Client: The target is a CarD-like/TRCF RNAP-interacting domain-containing protein from Clostridia: MFEIGDKVVYGVVGVCEVENIDTPPIKGISGDYYFLQPVFDSKGIIYSPVDSNKVMIRSIMTVKECDKLKERARNCKKDGELSEKVTPMQYDEHMKSQDALKLMHLIRALYVIKNERAKDLRKMKSADSRMLLAARKLLYGEFAAVYNQTFDEVAEEMDAFLSVD

The starting nanobody, numbered sequentially along its chain, is: QVQLVETGGGLVQAGGSLRLSCVASGGTFDFKFMGWFRQAPGKERDFVAGILLVDDILYYQDSVKGRFTISRDNAKNTVYLQMNSLKPEDTAVYYCKADEDYDMLGDSDNAVWGRGTLVTVSS

Consultant: All structures and binding changes here are computed predictions, not laboratory measurements.

Client: What happens when the first candidate changes binder glycine 106 to lysine, in CDR3?

Consultant: Predicted affinity rises, and Lys106 is carried forward. Neither residue touches the target steadily. Binder Tyr102 gains a contact with target Lys43, but any link to the replacement would be indirect.

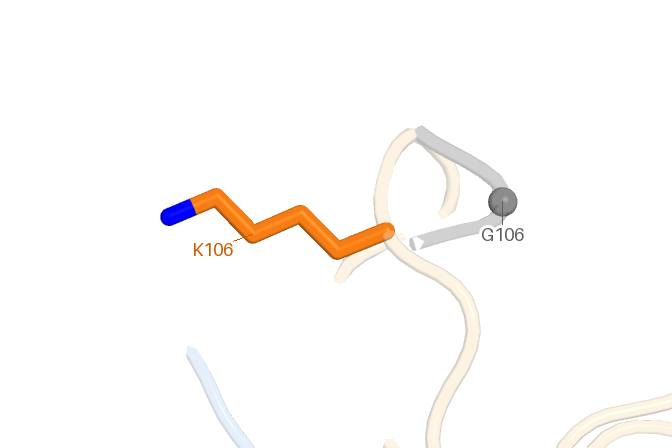
Glycine 106 to lysine, with the old residue gray and the new orange; target residues, blue in close-ups, are too distant to appear here. The close-ups each come from a single predicted structure, whose polar contacts are dashed; the text counts only contacts that most of the models share.

Client: And asparagine 110 to tyrosine, in the same loop?

Consultant: That is expected to hurt relative to the best design so far, so Asn110 stays. Neither side chain has a lasting target contact, leaving the result unexplained.

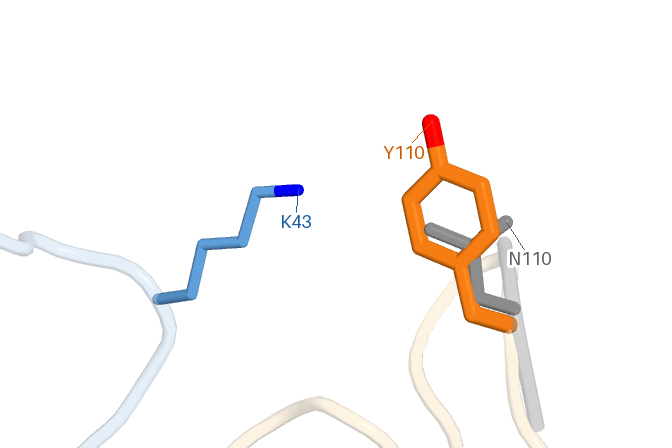
Asparagine 110 to tyrosine, with target Lys43.

Client: What about leucine 52 to tyrosine, in CDR2?

Consultant: Computed binding drops sharply, and the replacement is discarded. Leu52 only grazes target Ile46. A bulky ring may not fit there, but this candidate cannot be placed reliably on the target, so its contacts are unknown.

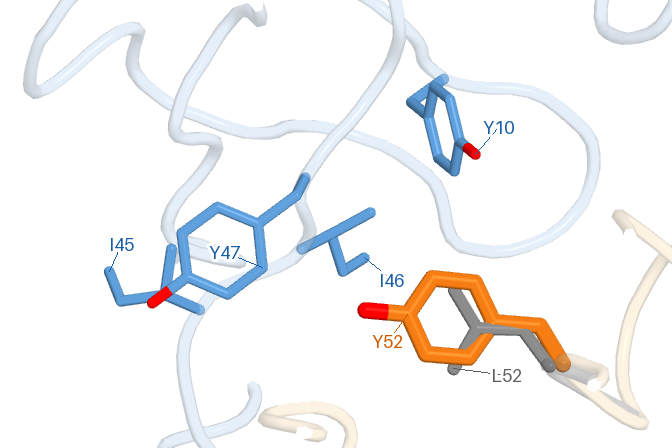
Leucine 52 to tyrosine, with target Tyr10, Ile45, Ile46 and Tyr47.

Client: Suppose CDR3 takes both glutamate 100 to glutamine and tyrosine 102 to glutamine?

Consultant: The pair is predicted to weaken binding and is not kept. Position 100 brushes target Lys43 either way. Gln102 still lies against target Lys43 and Ile46, and hydrogen-bonds to the Gly44 backbone, but lacks tyrosine's contacts with Val13 and Pro38 and its backbone bond to Lys43. Losing that nonpolar packing may be the cost, though this candidate cannot separate the replacements.

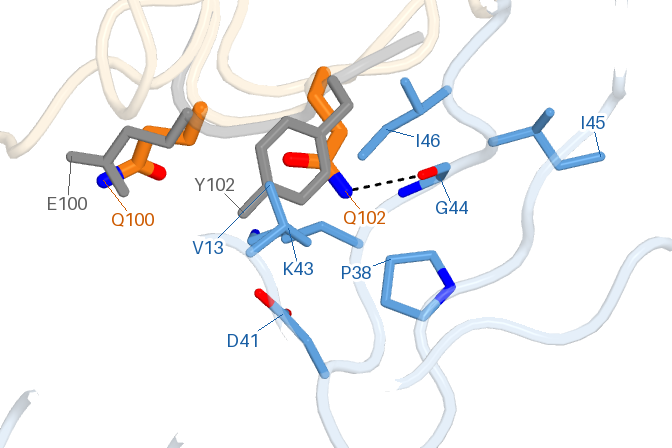
Tyrosine 102 to glutamine and glutamate 100 to glutamine, with target Val13, Pro38, Lys43 and Ile46.

Client: How does aspartate 101 to glycine fare?

Consultant: It is predicted to be beneficial, so Gly101 joins Lys106. Aspartate rests against target Lys43, whereas glycine hardly reaches it, and binder Met104 picks up a contact with target Tyr47. Removing the side chain may let CDR3 settle more comfortably.

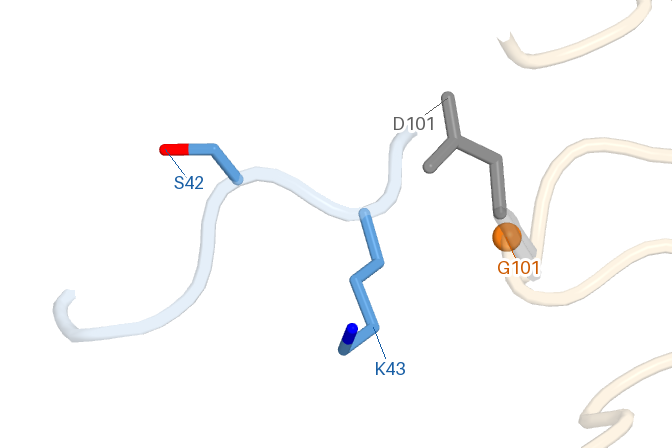
Aspartate 101 to glycine, with target Ser42 and Lys43.

Client: What of aspartate 55 to asparagine in CDR2, with leucine 105 to phenylalanine in CDR3?

Consultant: Computed binding goes up, and both enter the best design so far. Neutral Asn55 trades aspartate's contact with target Val55 for a hydrogen bond to target Tyr10. Phe105 keeps leucine's contacts with target Ile26 and Tyr47, exchanges Pro25 for Pro24, and adds Ile29, plausibly covering this hydrophobic patch more fully. Binder Ile57 also gains target Pro49, while binder Met104 leaves Ile26. Neither replacement can be credited alone.

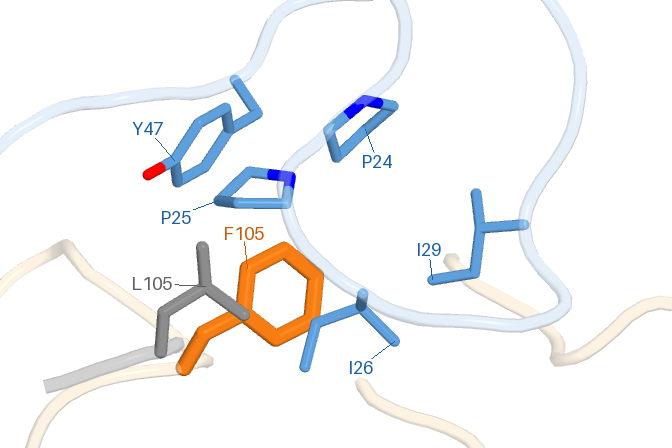
Leucine 105 to phenylalanine, with target Pro24, Pro25, Ile26, Ile29 and Tyr47.

Client: And leucine 52 to valine together with tyrosine 102 to isoleucine?

Consultant: Predicted affinity falls steeply, so neither is adopted. Val52 loses leucine's light touch on target Tyr10 and Ile46. Ile102 holds only target Ile46, giving up packing against Val13, Pro38 and Lys43 and hydrogen bonds to Asp41 and Lys43. The new contacts of binder Asn55 and Ile57 vanish too, suggesting that the smaller, branched side chains together unsettle both loops.

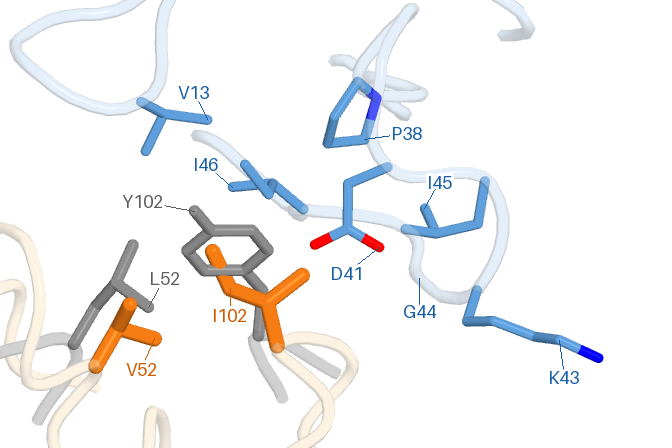
Tyrosine 102 to isoleucine and leucine 52 to valine, with target Val13, Pro38, Asp41, Lys43 and Ile46.

Client: What follows from glycine 101 to proline plus phenylalanine 105 to aspartate?

Consultant: The combination is predicted to be deleterious and is set aside. Pro101, like glycine, just skims target Lys43. Asp105 meets target Pro25 and Ile26 and hydrogen-bonds to Tyr47, but loses Pro24 and Ile29. A charge probably suits that nonpolar patch poorly, and proline may constrain the loop. A new salt bridge from binder Glu100 to target Lys43 apparently cannot compensate.

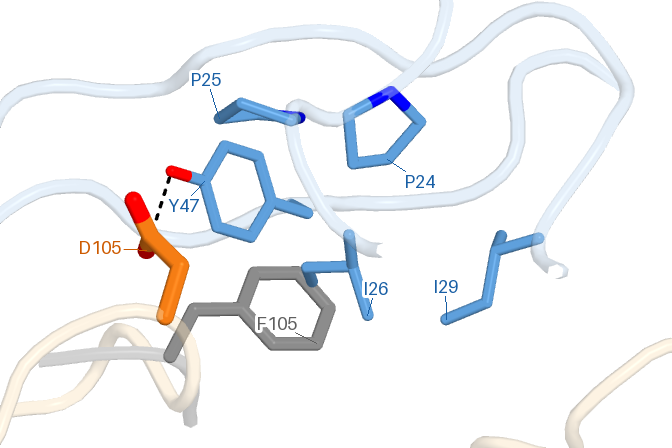
Phenylalanine 105 to aspartate, with target Pro24, Pro25, Ile26, Ile29 and Tyr47.

Client: Back in CDR2, what does tyrosine 59 to proline do?

Consultant: It is predicted to weaken binding greatly, so Tyr59 remains. Tyrosine sits against target Tyr33 and Tyr47 and hydrogen-bonds to the latter's backbone. Proline, with neither an aromatic ring nor a hydrogen-bond donor, maintains none of this and may also distort the binder's strand.

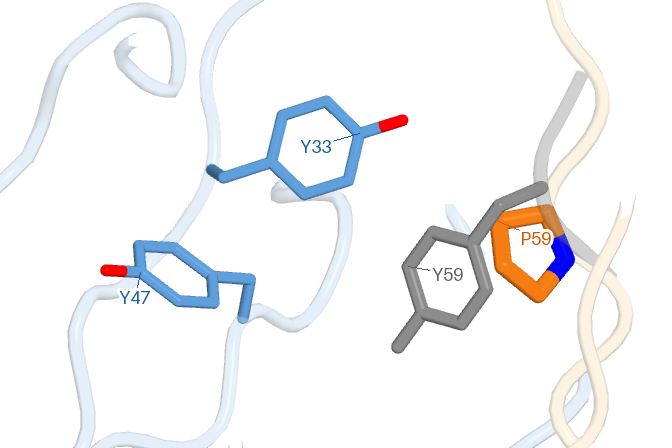
Tyrosine 59 to proline, with target Tyr33 and Tyr47.

Client: And tyrosine 59 to tryptophan?

Consultant: Computed binding goes down, and tyrosine stays. Tryptophan retains the contacts with both target tyrosines and the hydrogen bond, so these do not explain the decline. Perhaps the larger ring fits less well.

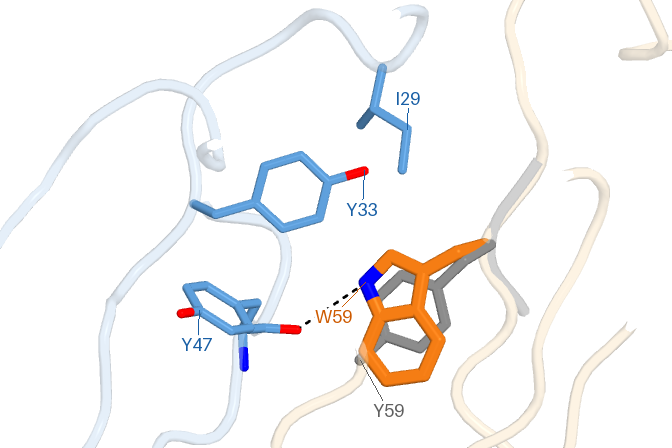
Tyrosine 59 to tryptophan, with target Ile29, Tyr33 and Tyr47.

Client: How about tyrosine 102 to tryptophan?

Consultant: That is predicted to be neutral, leaving the best design so far unchanged. Trp102 preserves packing with target Val13, Lys43 and Ile46 and the hydrogen bonds to Asp41 and Lys43, while swapping Pro38 for Gly44. This site seems able to accept another large aromatic.

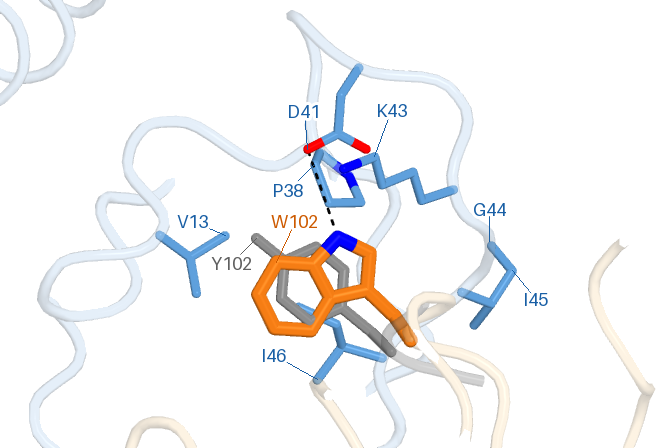
Tyrosine 102 to tryptophan, with target Val13, Pro38, Asp41, Lys43, Gly44 and Ile46.

Client: What if leucine 52 to alanine accompanies aspartate 103 to phenylalanine?

Consultant: Together they are expected to hurt, and both are dropped. Little Ala52 makes no stable target contact. In CDR3, Asp103 lies against target Gly44 and Tyr47, whereas Phe103 meets Lys43 and Gly44. Binder Tyr59 also stops packing against Tyr47, so poorer coverage of that ring may matter, whichever replacement is responsible.

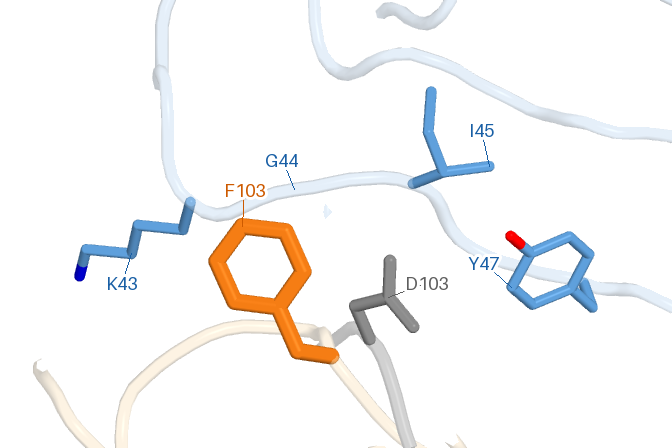
Aspartate 103 to phenylalanine, with target Lys43, Gly44, Ile45 and Tyr47.

Client: And valine 54 to alanine with isoleucine 57 to valine, both in CDR2?

Consultant: Predicted affinity is about level, and the pair is not carried forward. Val54's contact with target Val13 and Ile57's with target Pro49 and Val55 become marginal with the shorter side chains, while binder Leu52 settles against target Tyr10. These hydrophobic contacts appear to tolerate some trimming.

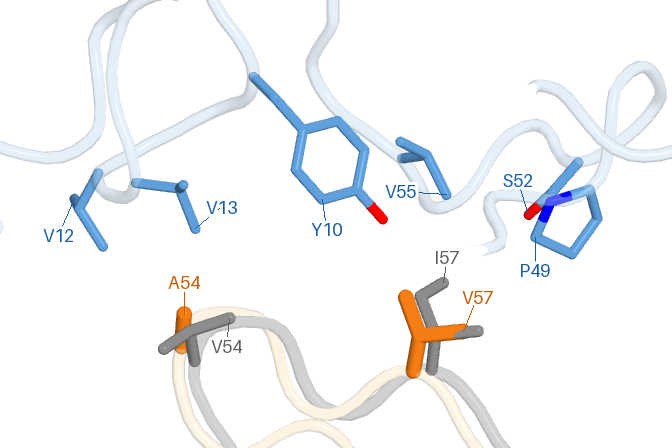
Isoleucine 57 to valine and valine 54 to alanine, with target Tyr10, Val12, Val13, Pro49 and Val55.

Client: What comes of tyrosine 59 to lysine alongside aspartate 103 to serine?

Consultant: Computed binding falls a long way, so neither is retained. Lys59 still reaches target Tyr33 and bonds to the Tyr47 backbone, but packs against Pro49 instead of Tyr47. Ser103 loses target Gly44 and Tyr47 and only grazes Lys43. Both positions thus give up packing against Tyr47, a plausible cause, though their shares are unknown.

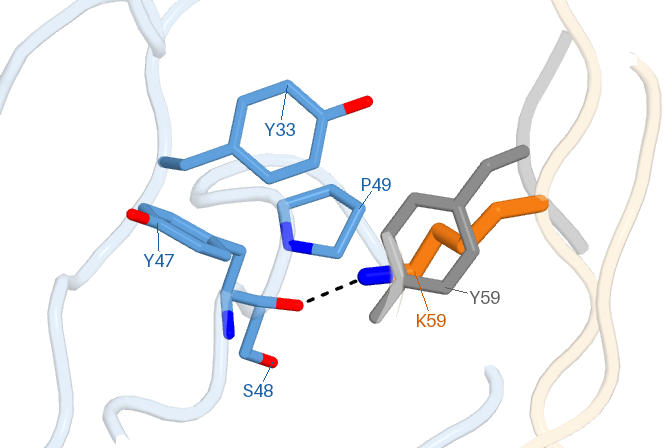
Tyrosine 59 to lysine, with target Tyr33, Tyr47, Ser48 and Pro49.

Client: What does tyrosine 102 to glutamine do on its own?

Consultant: Predicted affinity falls, so Tyr102 is kept. Glutamine preserves the hydrogen bonds to target Asp41 and Lys43 and adds one to the Gly44 backbone, yet loses Val13 and Pro38. This suggests that polar bonds cannot stand in for the ring's packing.

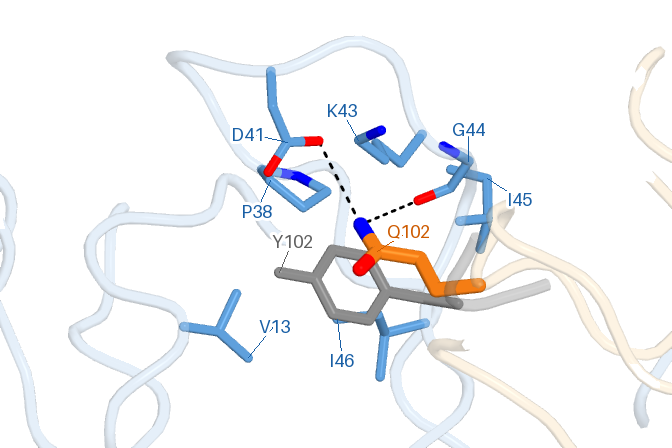
Tyrosine 102 to glutamine, with target Val13, Pro38, Asp41, Lys43 and Gly44.

Client: And tyrosine 102 to proline?

Consultant: It is predicted to be deleterious and is left out. Pro102 touches only target Gly44 and Ile46, without tyrosine's hydrogen bonds. Like glutamine and isoleucine, it misses target Val13, which both aromatic residues reach.

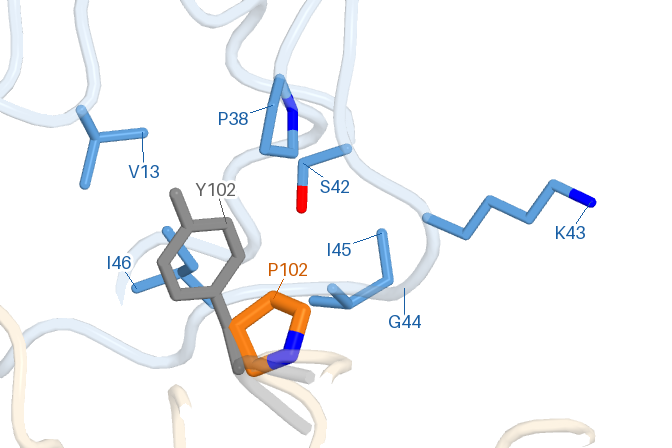
Tyrosine 102 to proline, with target Val13, Pro38, Lys43, Gly44 and Ile46.

Client: Which design comes out best overall?

Consultant: The one combining Asn55, Gly101, Phe105 and Lys106, which is predicted to bind much more strongly than the start, with a confidently modelled interface: QVQLVETGGGLVQAGGSLRLSCVASGGTFDFKFMGWFRQAPGKERDFVAGILLVNDILYYQDSVKGRFTISRDNAKNTVYLQMNSLKPEDTAVYYCKADEGYDMFKDSDNAVWGRGTLVTVSS

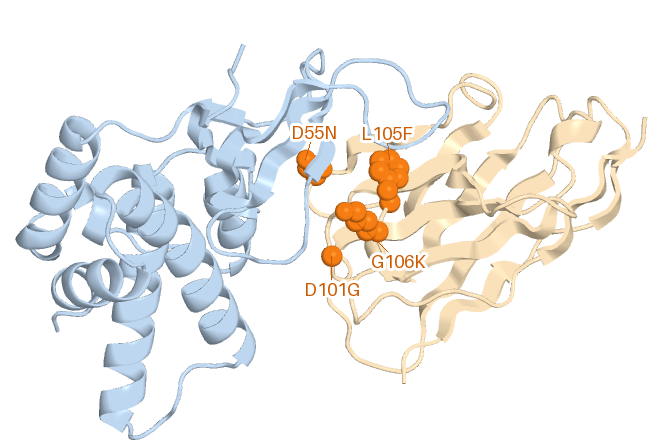
The final complex, with the target pale blue, the binder pale orange and side chains that differ from the start as orange spheres.

Client: So what does this target want from a binder?

Consultant: The predictions favor aromatic side chains at binder positions 59, 102 and 105. Tyrosine is preferred at 59, against target Tyr33 and Tyr47. Tyrosine or tryptophan suits 102, spanning target Val13 and Ile46 while bonding to Asp41 and Lys43. Phenylalanine at 105 covers target Pro24, Ile26, Ile29 and Tyr47, though its predicted benefit is seen only alongside binder Asn55, which bonds to target Tyr10.

They also favor glycine at 101 and lysine at 106, probably for indirect reasons, and tolerate smaller nonpolar residues at 54 and 57. Binder framework residues Phe47, Gln61 and Asp62 meet the target loop from Gly28 to Ser30, but their preferences are untested. The predictions argue against tyrosine at 52 or 110, proline or tryptophan at 59, and nonaromatic residues at 102. Less certainly, since those replacements come in pairs, they discourage shrinking Leu52, replacing Asp103, or putting a charge at 59 or 105.